User: The target is a bacterial DUF35 domain-containing protein.

Target sequence (residues named without a prefix): MSGDHGFRADPPTLLGSRDPATGQVYFPPRTLSADGALTRCEEVELSREGILHTWTQMGGRFYGQVDLPEKVRIQCVLAPGVPEIGAVYRLEAAAADDGAAGWRFARA

Starting antibody Fv (heavy chain H: and light chain L:, each numbered sequentially): VH: QVQLVQSGAEVKKPGASVKVSCKASGYTFTSHYMHWVRQAPGQGLEWMGYIMIYNGVTKYNEKFKGKATMTSDTSASTAYMELSSLRSDDTAVYYCARSDGLSLAFDYWGQGTTVTVSS VL: DIVMTQSPSTLSASVGDRVTITCKASQSIKKYLAWYQQKPGKAPKLLISDASSLQSGVPSRFSGSGSGTEFTLTISSLQPDDFATYFCQQTYGYPITFGQGTKLEIK

A model of the two together, with the target as the first chain:
């Protein structure tokens, strides 16, 4: 789950981190790489669109994994509407009162 | 430096097909989208669709579904657009243009490929 | 479709003038608005993204502002190189759409 860390609202943008040595991208952002090298990561703005890999429904809400062009998989709330695996999903701002970090992905 | 170089002008008869290429250099080809834009003579710009290069997924303007087919060859850093069943009103300049996935603004454009359809 | 309407369609101005071009969206596009300059026989050139972010290499006399449905491109002191056609573009919704263009002519 993402909090205020890693989200900029206007325009809606996720902020990840990238290991400059390997190119590995992380979300939520990390100070150090997750591999054994522990390289200091750089902040990177992530693409606002990706492909829905899978989804589940819990408590009347859809949750999904969206694969972004930066080769990072985002765990996210999905907007209402039956999800479609393989479709393009776009980042949008959302109300924080749903336990989400103020953002979600919606069918583009 | 980023460069997009398109294939040369084409003259076609109605009913034919054309495949326009767009060779990219100076950046990581798979990290960007490639868009195609049409400009008919004396007219404005019309977005035709894109291909997400990293996974090959396309999104078309509904107006061009069935008319345009967008593909890429990542080993050649080249995007392609094929137009089928050409008609005289397909006469236009066709541009490739890249964007990142952030603003989706088109920061670099190919030089354009003129396609002329006449009998 | 989100319709982008530019005004004026043609603008006559002199070197040194301050000019503004307006772009209106048929619904809110937040700040997902870009401006392009196109000269005859050439591809468009990106001037501004995200409504106000000036692209590298674009002269500082160009500026953009606005959000939601109304946007402006301003050239603070017109130069001979600035006579061209200008297009706005929204990337908020699909299909991506452009304004019809504003032709900026020498007076």
């Amino acid at each position: 789950m993402s909090g205020d860390h890693g989200f900029r609202a206007d325009p809606p943008t996720l902020l990840g981190s990238r290991d400059p040595a390997t190119g590995q991208v992380y979300f939520p952002p990390r100070t150090l790489s997750a591999d054994g090298a522990l390289t200091r990561c750089e902040e990177v703005e992530l693409s606002r669109e990706g492909i829905l890999h899978t989804w589940t429904q819990m408590g009347g809400r859809f949750y999904g994994q969206v694969d972004l062009p930066e080769k990072v998989r985002i765990q996210c709330v999905l907007a209402p509407g039956v999800p479609e695996i393989g479709a393009v999903y776009r980042l949008e701002a959302a109300a924080a009162d749903d336990g989400a970090a103020g953002w979600r992905f919606a069918r583009a | 430096q980023v460069q997009l170089v398109q294939s040369g002008a084409e003259v076609k008869k109605p009913g034919a097909s054309v495949k326009v290429s767009c060779k990219a250099s100076g950046y990581t080809f798979t990290s960007h989208y490639m868009h195609w834009v049409r400009q008919a003579p004396g007219q404005g710009l019309e977005w035709m669709g894109y291909i997400m290069i990293y996974n090959g997924v396309t999104k078309y303007n509904e107006k061009f579904k069935g008319k345009a087919t967008m593909t890429s060859d990542t080993s050649a850093s080249t995007a392609y657009m094929e137009l089928s069943s050409l008609r005289s009103d397909d006469t236009a300049v066709y541009y490739c243009a890249r964007s990142d996935g952030l603003s989706l603004a088109f920061d670099y454009w190919g030089q354009g490929t003129t396609v002329t359809v006449s009998s | 479709d989100i319709v982008m309407t530019q005004s004026p369609s043609t603008l006559s101005a002199s070197v040194g003038d301050r000019v503004t071009i307006t772009c209106k969206a048929s619904q809110s596009i937040k700040k997902y608005l870009a401006w392009y300059q196109q000269k005859p026989g050439k591809a468009p050139k990106l001037l501004i993204s995200d409504a106000s972010s000036l692209q590298s290499g674009v002269p500082s006399r160009f500026s953009g502002s606005g959000s939601g449905t109304e946007f402006t491109l301003t050239i603070s002191s017109l130069q001979p190189d600035d006579f061209a056609t200008y297009f706005c573009q929204q990337t908020y919704g699909y299909p991506i759409t452009f304004g019809q263009g504003t032709k900026l002519e020498i007076k």

Advisor: Every structure and binding outcome discussed here is a computational prediction, not a measurement.

User: Step 1 combines H:p.Tyr33Phe, H:p.Met52Phe and L:p.Tyr32Glu. What happens?

Advisor: H:Tyr33 hydrogen-bonds to the target's Glu49, H:Met52 rests against Ile51 and Val88, and L:Tyr32 contacts Pro11 and Pro12 while hydrogen-bonding to Arg48. The variant greatly underperforms the starting baseline in silico. It has no reliable placement on the target, and no single mutation can be blamed.

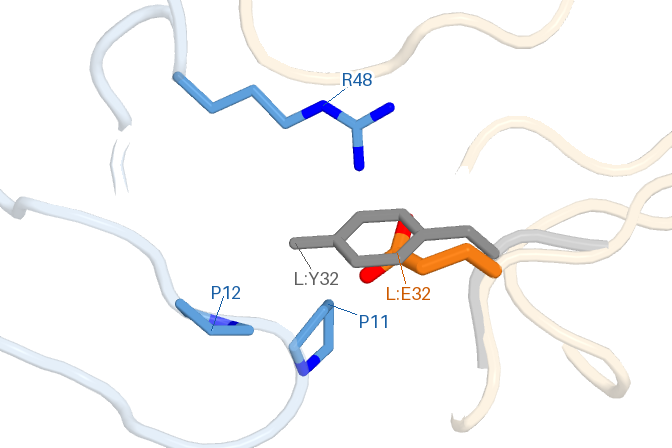
L:p.Tyr32Glu is overlaid on the baseline pose near Pro11, Pro12 and Arg48, with the old side chain gray, the new one orange and target residues blue. Dashes in these pictures mark polar contacts in a single prediction; the text counts only contacts that most of the models share.

User: What about L:p.Tyr94Trp in step 2?

Advisor: L:Tyr94, in CDR-L3, hydrogen-bonds to Glu49 and Arg90 and touches Ala108. Predicted affinity is far lower, and the binding geometry is uncertain. This baseline may depend on polar contacts that the bulkier indole cannot reproduce.

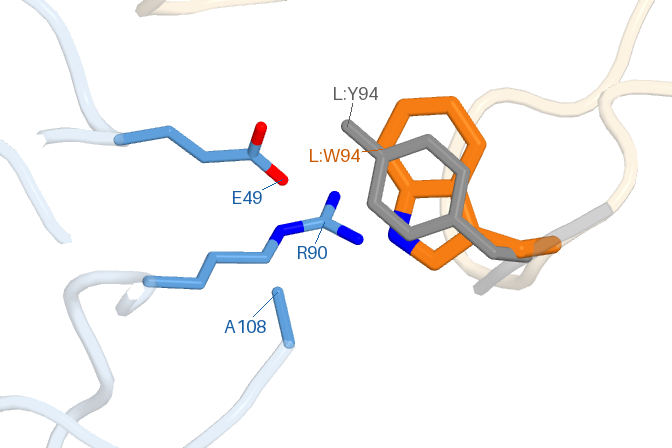
L:p.Tyr94Trp is shown with Glu49, Arg90 and Ala108.

User: Step 3 makes H:p.Lys59Met, L:p.Tyr92Glu and L:p.Tyr94Ile. How does it fare?

Advisor: H:Lys59 hydrogen-bonds to the Ala108 backbone, the L:Tyr92 backbone to Arg90, and L:Tyr94 to Glu49 and Arg90. The combination is predicted to be severely damaging. No dependable complex emerges, possibly because methionine and isoleucine cannot replace the side-chain hydrogen bonds.

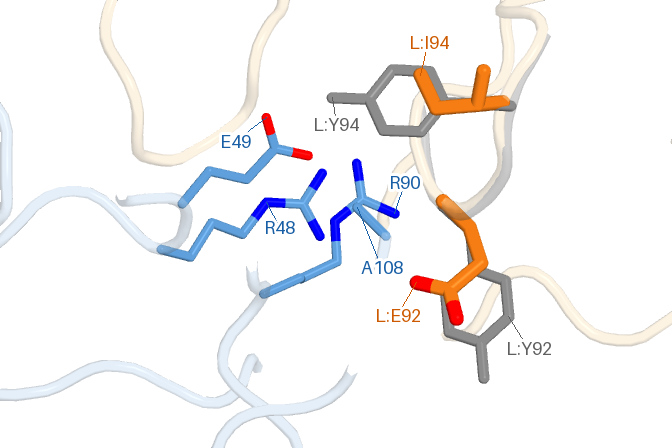
L:p.Tyr94Ile and L:p.Tyr92Glu appear with Arg48, Glu49, Arg90 and Ala108.

User: And step 4, H:p.Tyr50Asp?

Advisor: H:Tyr50, in CDR-H2, hydrogen-bonds to Glu49. By the model, the mutant is much less likely to bind. Its position is unresolved, but a carboxylate here would plausibly repel Glu49.

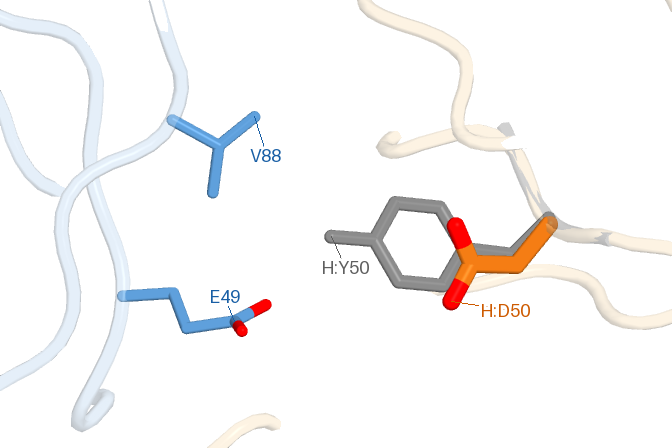
H:p.Tyr50Asp is overlaid on the baseline pose beside Glu49 and Val88.

User: What does L:p.Tyr94Asn do in step 5?

Advisor: It replaces the ring lying against Glu49, Arg90 and Ala108. Predicted affinity falls steeply, with no convincing arrangement of the complex. Asparagine can form hydrogen bonds, but is probably too short to reach tyrosine's partners.

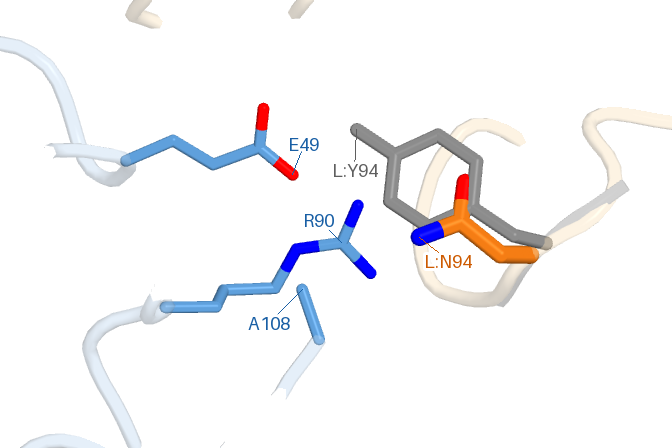
L:p.Tyr94Asn is drawn with Glu49, Arg90 and Ala108.

User: Step 6 brings L:p.Tyr32Phe, L:p.Asp50Thr and L:p.Thr91Ala. What is the result?

Advisor: L:Tyr32 hydrogen-bonds to Arg48, L:Asp50 grazes Pro11, and the L:Thr91 backbone bonds to Arg48 and Arg90. This set underperforms badly in silico and cannot be placed reliably. Removing polar groups around Arg48 may be responsible, though the mutations are not tested separately.

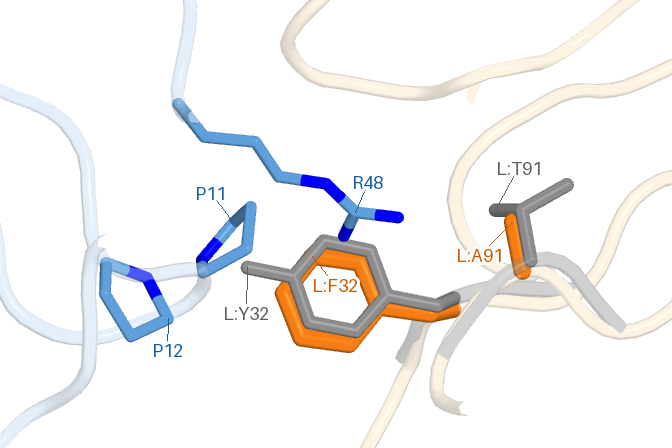
L:p.Tyr32Phe and L:p.Thr91Ala are overlaid on the baseline pose near Pro11, Pro12 and Arg48.

User: How about step 7, with H:p.Gly101Pro, H:p.Leu104Tyr and L:p.Tyr94Phe?

Advisor: In CDR-H3, H:Gly101 bonds backbone to backbone with Arg48, and H:Leu104 leans on that arginine. L:Tyr94 bonds to Glu49 and Arg90. The variant is far less likely to bind, by the model, and its pose is unclear. Proline could distort the loop, and phenylalanine lacks tyrosine's hydroxyl, so several causes are possible.

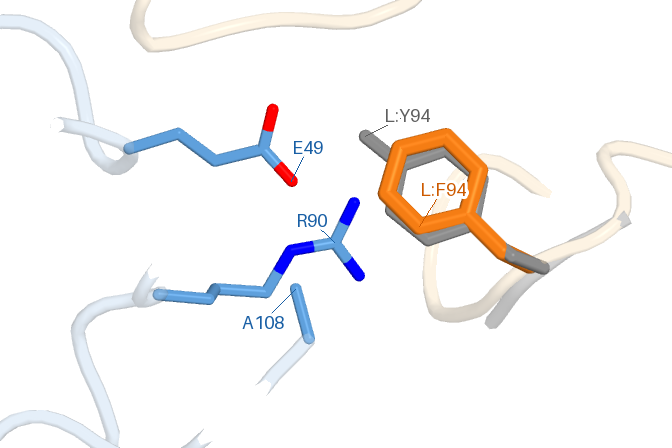
L:p.Tyr94Phe is overlaid on the baseline pose with Glu49, Arg90 and Ala108.

User: Step 8 is L:p.Thr91Asp. What happens?

Advisor: L:Thr91, in CDR-L3, hydrogen-bonds to Arg48 and Arg90 through its backbone. The mutant outperforms the baseline in silico and replaces it. L:Asp91 keeps those bonds and adds a salt bridge to Arg48, while L:Tyr32 loses its hydrogen bond to that residue. The charge pair probably more than repays the loss.

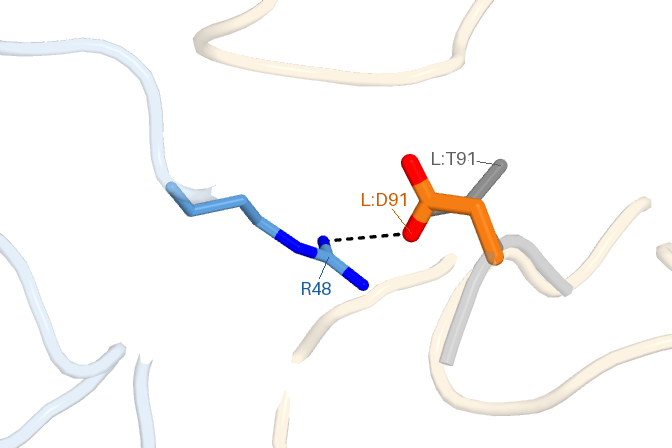
L:p.Thr91Asp is shown beside Arg48.

User: Step 9 combines H:p.Tyr33Phe, L:p.Tyr94Trp and L:p.Ile96Arg. How does it fare?

Advisor: Both tyrosines hydrogen-bond to Glu49, L:Tyr94 also engages Arg90 and Ala108, and L:Ile96 has no lasting target contact. Predicted affinity is far higher, and all three mutations enter the baseline.

The pose shifts. L:Arg96 forms a salt bridge with Glu49, despite lying near the positive Arg90. H:Phe33 sits against Glu49 and Pro69, and L:Trp94 against Val88. Elsewhere, H:Met52 trades Val88 for Leu68, H:Thr30 bonds to Lys71, and H:Lys59 releases Ala108.

Arginine may take over Glu49 from the tyrosine hydroxyls, which would explain why the tryptophan that fares poorly in step 2 is accommodated here. Still, the gain belongs to the combination.

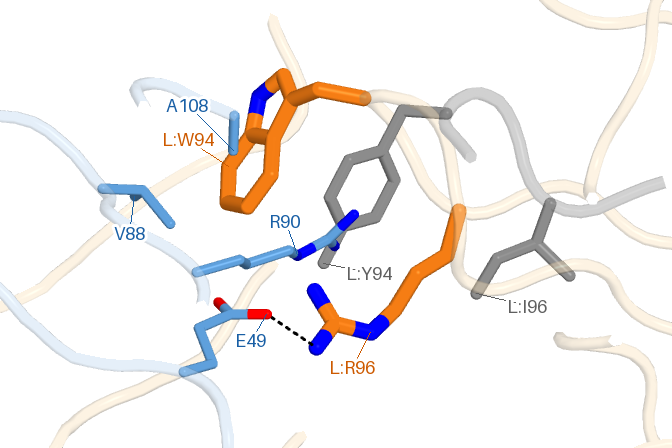
L:p.Tyr94Trp and L:p.Ile96Arg appear with Glu49, Val88, Arg90 and Ala108.

User: What about L:p.Tyr32Glu alone in step 10?

Advisor: L:Tyr32, in CDR-L1, now lies against Arg48 without a hydrogen bond. The mutation is predicted to be advantageous and joins the baseline. L:Glu32 makes a salt bridge with Arg48, the likely source of the gain. H:Leu104 moves from Glu49 to Arg90, while the hydrogen bonds from H:Thr30 to Lys71 and from the L:Asp91 backbone to Arg48 disappear. Step 1 includes this same mutation, so its companions or the earlier background probably account for that result.

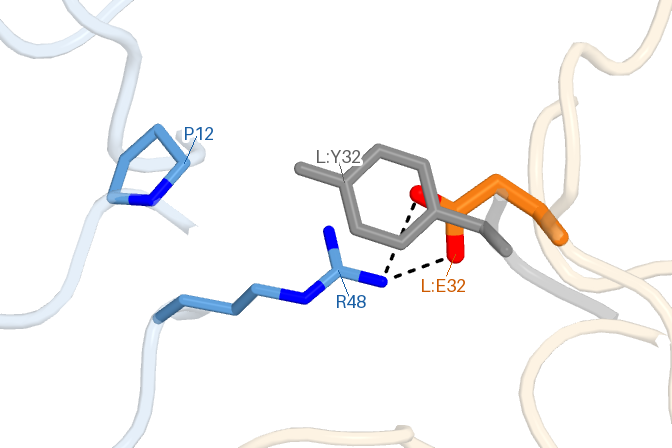
L:p.Tyr32Glu is drawn with Pro12 and Arg48.

User: And step 11, H:p.Tyr54Lys?

Advisor: H:Tyr54, in CDR-H2, rests on Pro69 and Lys71. The model makes binding much less likely and offers no trustworthy pose. Lysine removes a flat packing surface and may also repel Lys71.

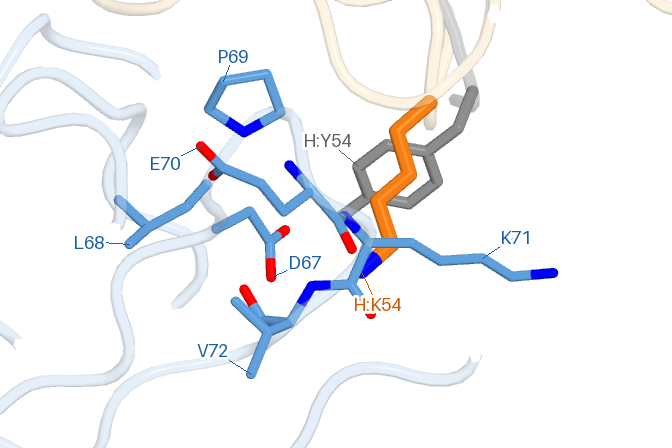
H:p.Tyr54Lys is overlaid on the baseline pose beside the stretch from Asp67 to Val72.

User: What does H:p.Leu104Ile do in step 12?

Advisor: H:Leu104 touches both Arg48 and Arg90. The swap is predicted to be strongly damaging. H:Ile104 retains only Arg48, and H:Leu102 loses Thr13, although Arg48 gains a backbone hydrogen bond from H:Ser103 and a salt bridge from L:Asp50. Branching closer to the backbone may fit this loop poorly, even with size and hydrophobicity preserved.

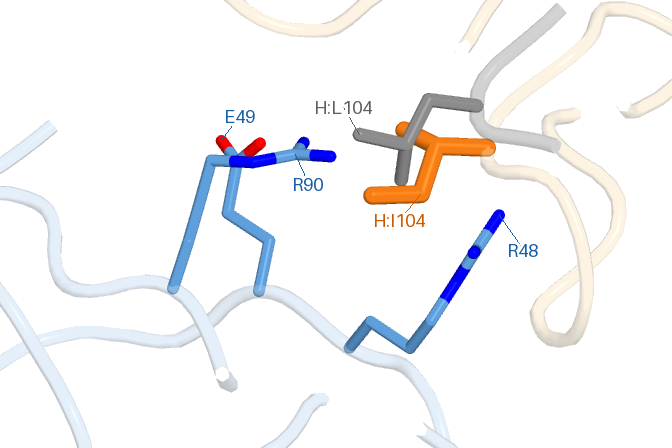
H:p.Leu104Ile is shown with Arg48, Glu49 and Arg90.

User: Step 13 makes H:p.Tyr54Gly, H:p.Leu102Ser and L:p.Arg96Tyr. What is the result?

Advisor: H:Tyr54 contacts Pro69 and Lys71, H:Leu102 contacts Thr13 and Glu45 while its backbone bonds to Arg48, and L:Arg96 pairs with Glu49. Predicted affinity is much lower, with no well-defined complex. Giving up two packing side chains and a salt bridge probably costs too much, though their shares are unknown.

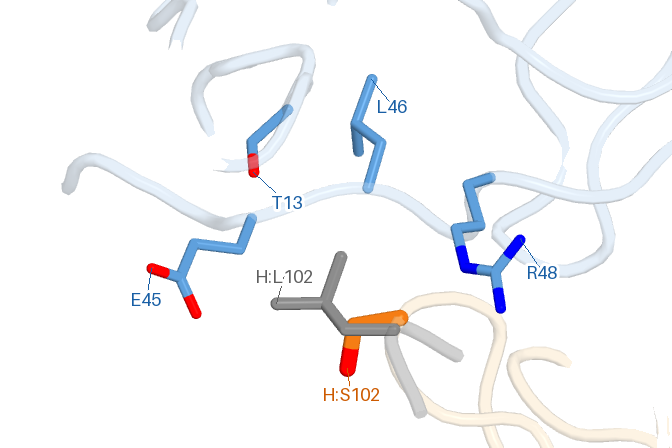
H:p.Leu102Ser is overlaid on the baseline pose near Thr13, Glu45, Leu46 and Arg48.

User: How about step 14, with H:p.Ser31Asp, H:p.Tyr54Phe and L:p.Trp94Phe?

Advisor: H:Ser31 brushes Pro69 and Glu70, H:Tyr54 meets Pro69 and Lys71, and L:Trp94 covers Val88. In silico, the variant underperforms the baseline. H:Asp31 forms salt bridges with Arg18 and Lys71 and lies against Glu70, H:Phe54 keeps the old contacts, and L:Phe94 touches Val88 and Ala108. Meanwhile, H:Phe33 and H:Tyr50 leave Glu49 for Ile51. The contacts do not single out a cause, but added salt bridges evidently do not guarantee a predicted gain.

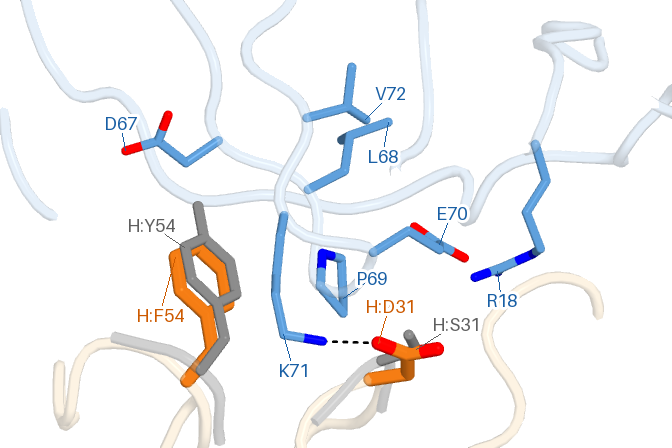
H:p.Tyr54Phe and H:p.Ser31Asp appear with Arg18 and the stretch from Asp67 to Val72.

User: Step 15 is H:p.Met52Phe. What happens?

Advisor: H:Met52 nestles among Ile51, Asp67, Leu68 and Pro69. Predicted affinity drops sharply. H:Phe52 touches the same residues, but H:Phe33 and H:Tyr50 lose Glu49 and gain Ile51 and Val88, respectively. The rigid ring may displace its neighbours where flexible methionine adapts to them.

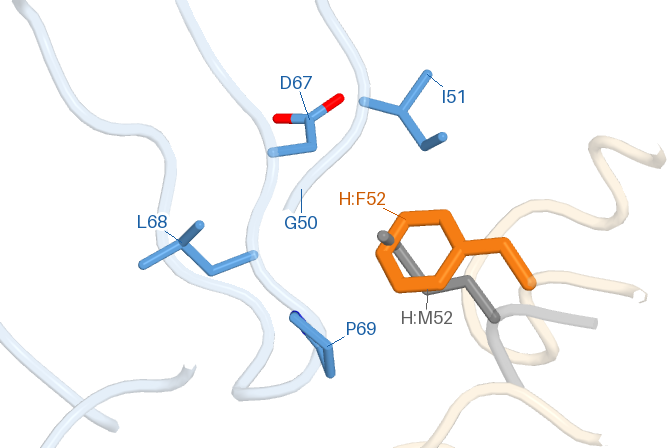
H:p.Met52Phe is drawn with Gly50, Ile51, Asp67, Leu68 and Pro69.

User: And H:p.Tyr50His in step 16?

Advisor: H:Tyr50 lies against Glu49 and hydrogen-bonds to it. The mutation is predicted to be tolerated, with essentially no change, and the baseline keeps tyrosine. H:His50 only skims Val88, H:Phe33 loses Glu49, and H:Lys59 loses Ile51 and Gly86. In possible compensation, H:Leu104 reaches Glu49 and L:Asp50 pairs with Arg48. The tyrosine's hydrogen bond thus seems dispensable here, so its loss alone is unlikely to explain steps 14 and 15.

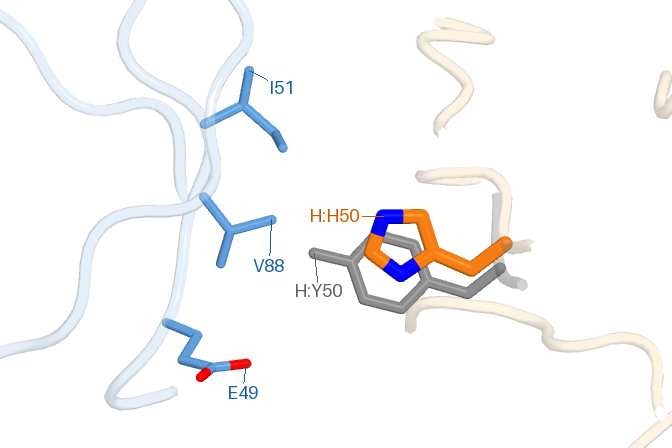
H:p.Tyr50His is shown with Glu49, Ile51 and Val88.

User: Step 17 combines H:p.Asn55Lys, H:p.Gly101Leu and H:p.Leu104Glu. How does it fare?

Advisor: H:Asn55 has marginal contact with Asp67, H:Gly101 bonds to the Arg48 backbone, and H:Leu104 rests against Arg48 and Arg90. The trio underperforms heavily in silico, leaving the pose undetermined. Leucine may crowd the close backbone approach that glycine allows, and glutamate may be a poor packing substitute, but neither effect is isolated.

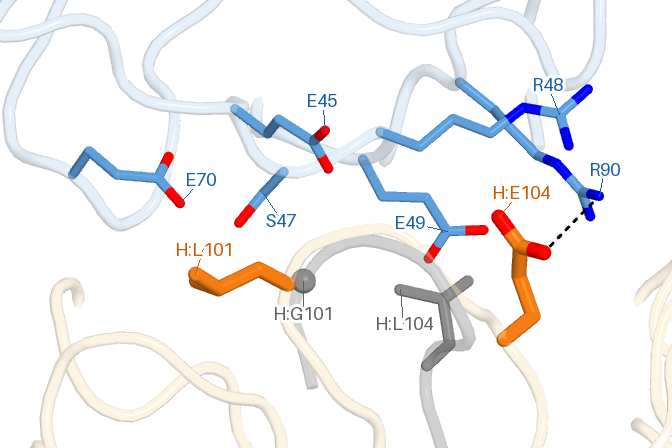
H:p.Gly101Leu and H:p.Leu104Glu appear with Glu45, Ser47, Arg48, Glu49, Glu70 and Arg90.

User: What does H:p.Phe33Arg do in step 18?

Advisor: H:Phe33, in CDR-H1, sits against Glu49 and Pro69. By the model, the mutant is far less likely to bind, and it finds no reliable orientation. Glu49 already pairs with L:Arg96, so another arginine may crowd positive charges together while sacrificing aromatic packing.

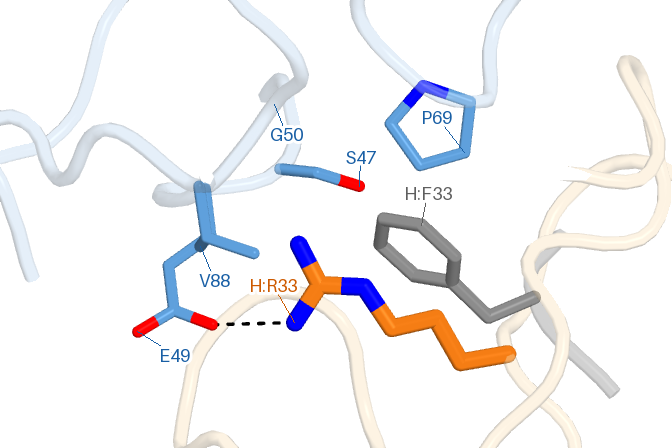
H:p.Phe33Arg is drawn with Ser47, Glu49, Gly50, Pro69 and Val88.

User: Which design is best overall?

Advisor: It is the baseline from step 10, carrying H:p.Tyr33Phe, L:p.Tyr32Glu, L:p.Thr91Asp, L:p.Tyr94Trp and L:p.Ile96Arg. It far outperforms the starting design in silico, and its interface is predicted with confidence.

Its sequence is: VH: QVQLVQSGAEVKKPGASVKVSCKASGYTFTSHFMHWVRQAPGQGLEWMGYIMIYNGVTKYNEKFKGKATMTSDTSASTAYMELSSLRSDDTAVYYCARSDGLSLAFDYWGQGTTVTVSS VL: DIVMTQSPSTLSASVGDRVTITCKASQSIKKELAWYQQKPGKAPKLLISDASSLQSGVPSRFSGSGSGTEFTLTISSLQPDDFATYFCQQDYGWPRTFGQGTKLEIK

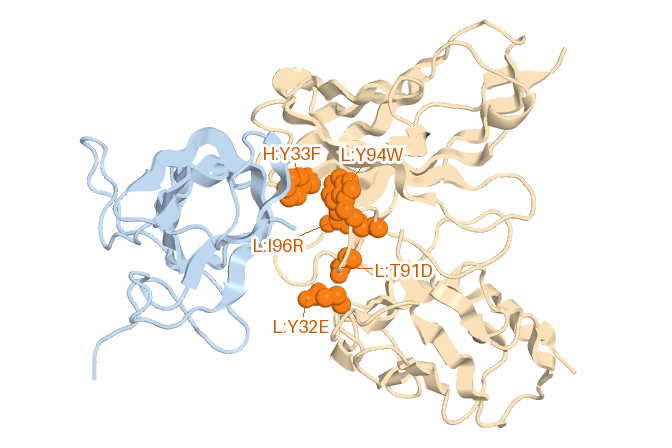
The whole final complex shows the target in pale blue and the binder in pale orange, with side chains that differ from the start as orange spheres.

User: What does this target want from a binder?

Advisor: The predictions favor complementary charges around the target's Arg48 and Glu49: acidic side chains at L:32 and L:91, and arginine at L:96 in combination with H:Phe33 and L:Trp94. Backbone hydrogen bonds support this centre, from H:Gly101 and H:Leu102 to Arg48 and from L:Asp91 and L:Tyr92 to Arg90.

Around it, they favor well-fitted packing: leucine at H:104 against Arg48 and Arg90, flexible methionine at H:52 between Ile51 and Pro69, and an aromatic ring at H:54 against Pro69 and Lys71. H:50 accepts tyrosine or histidine.

They argue against aspartate at H:50, arginine at H:33, lysine at H:54, phenylalanine at H:52 and isoleucine at H:104. Replacing H:Gly101 also looks risky, though it is tried only in combinations. Replacing L:Tyr94 is disfavored in the starting background, and appears acceptable when Glu49 gains another partner.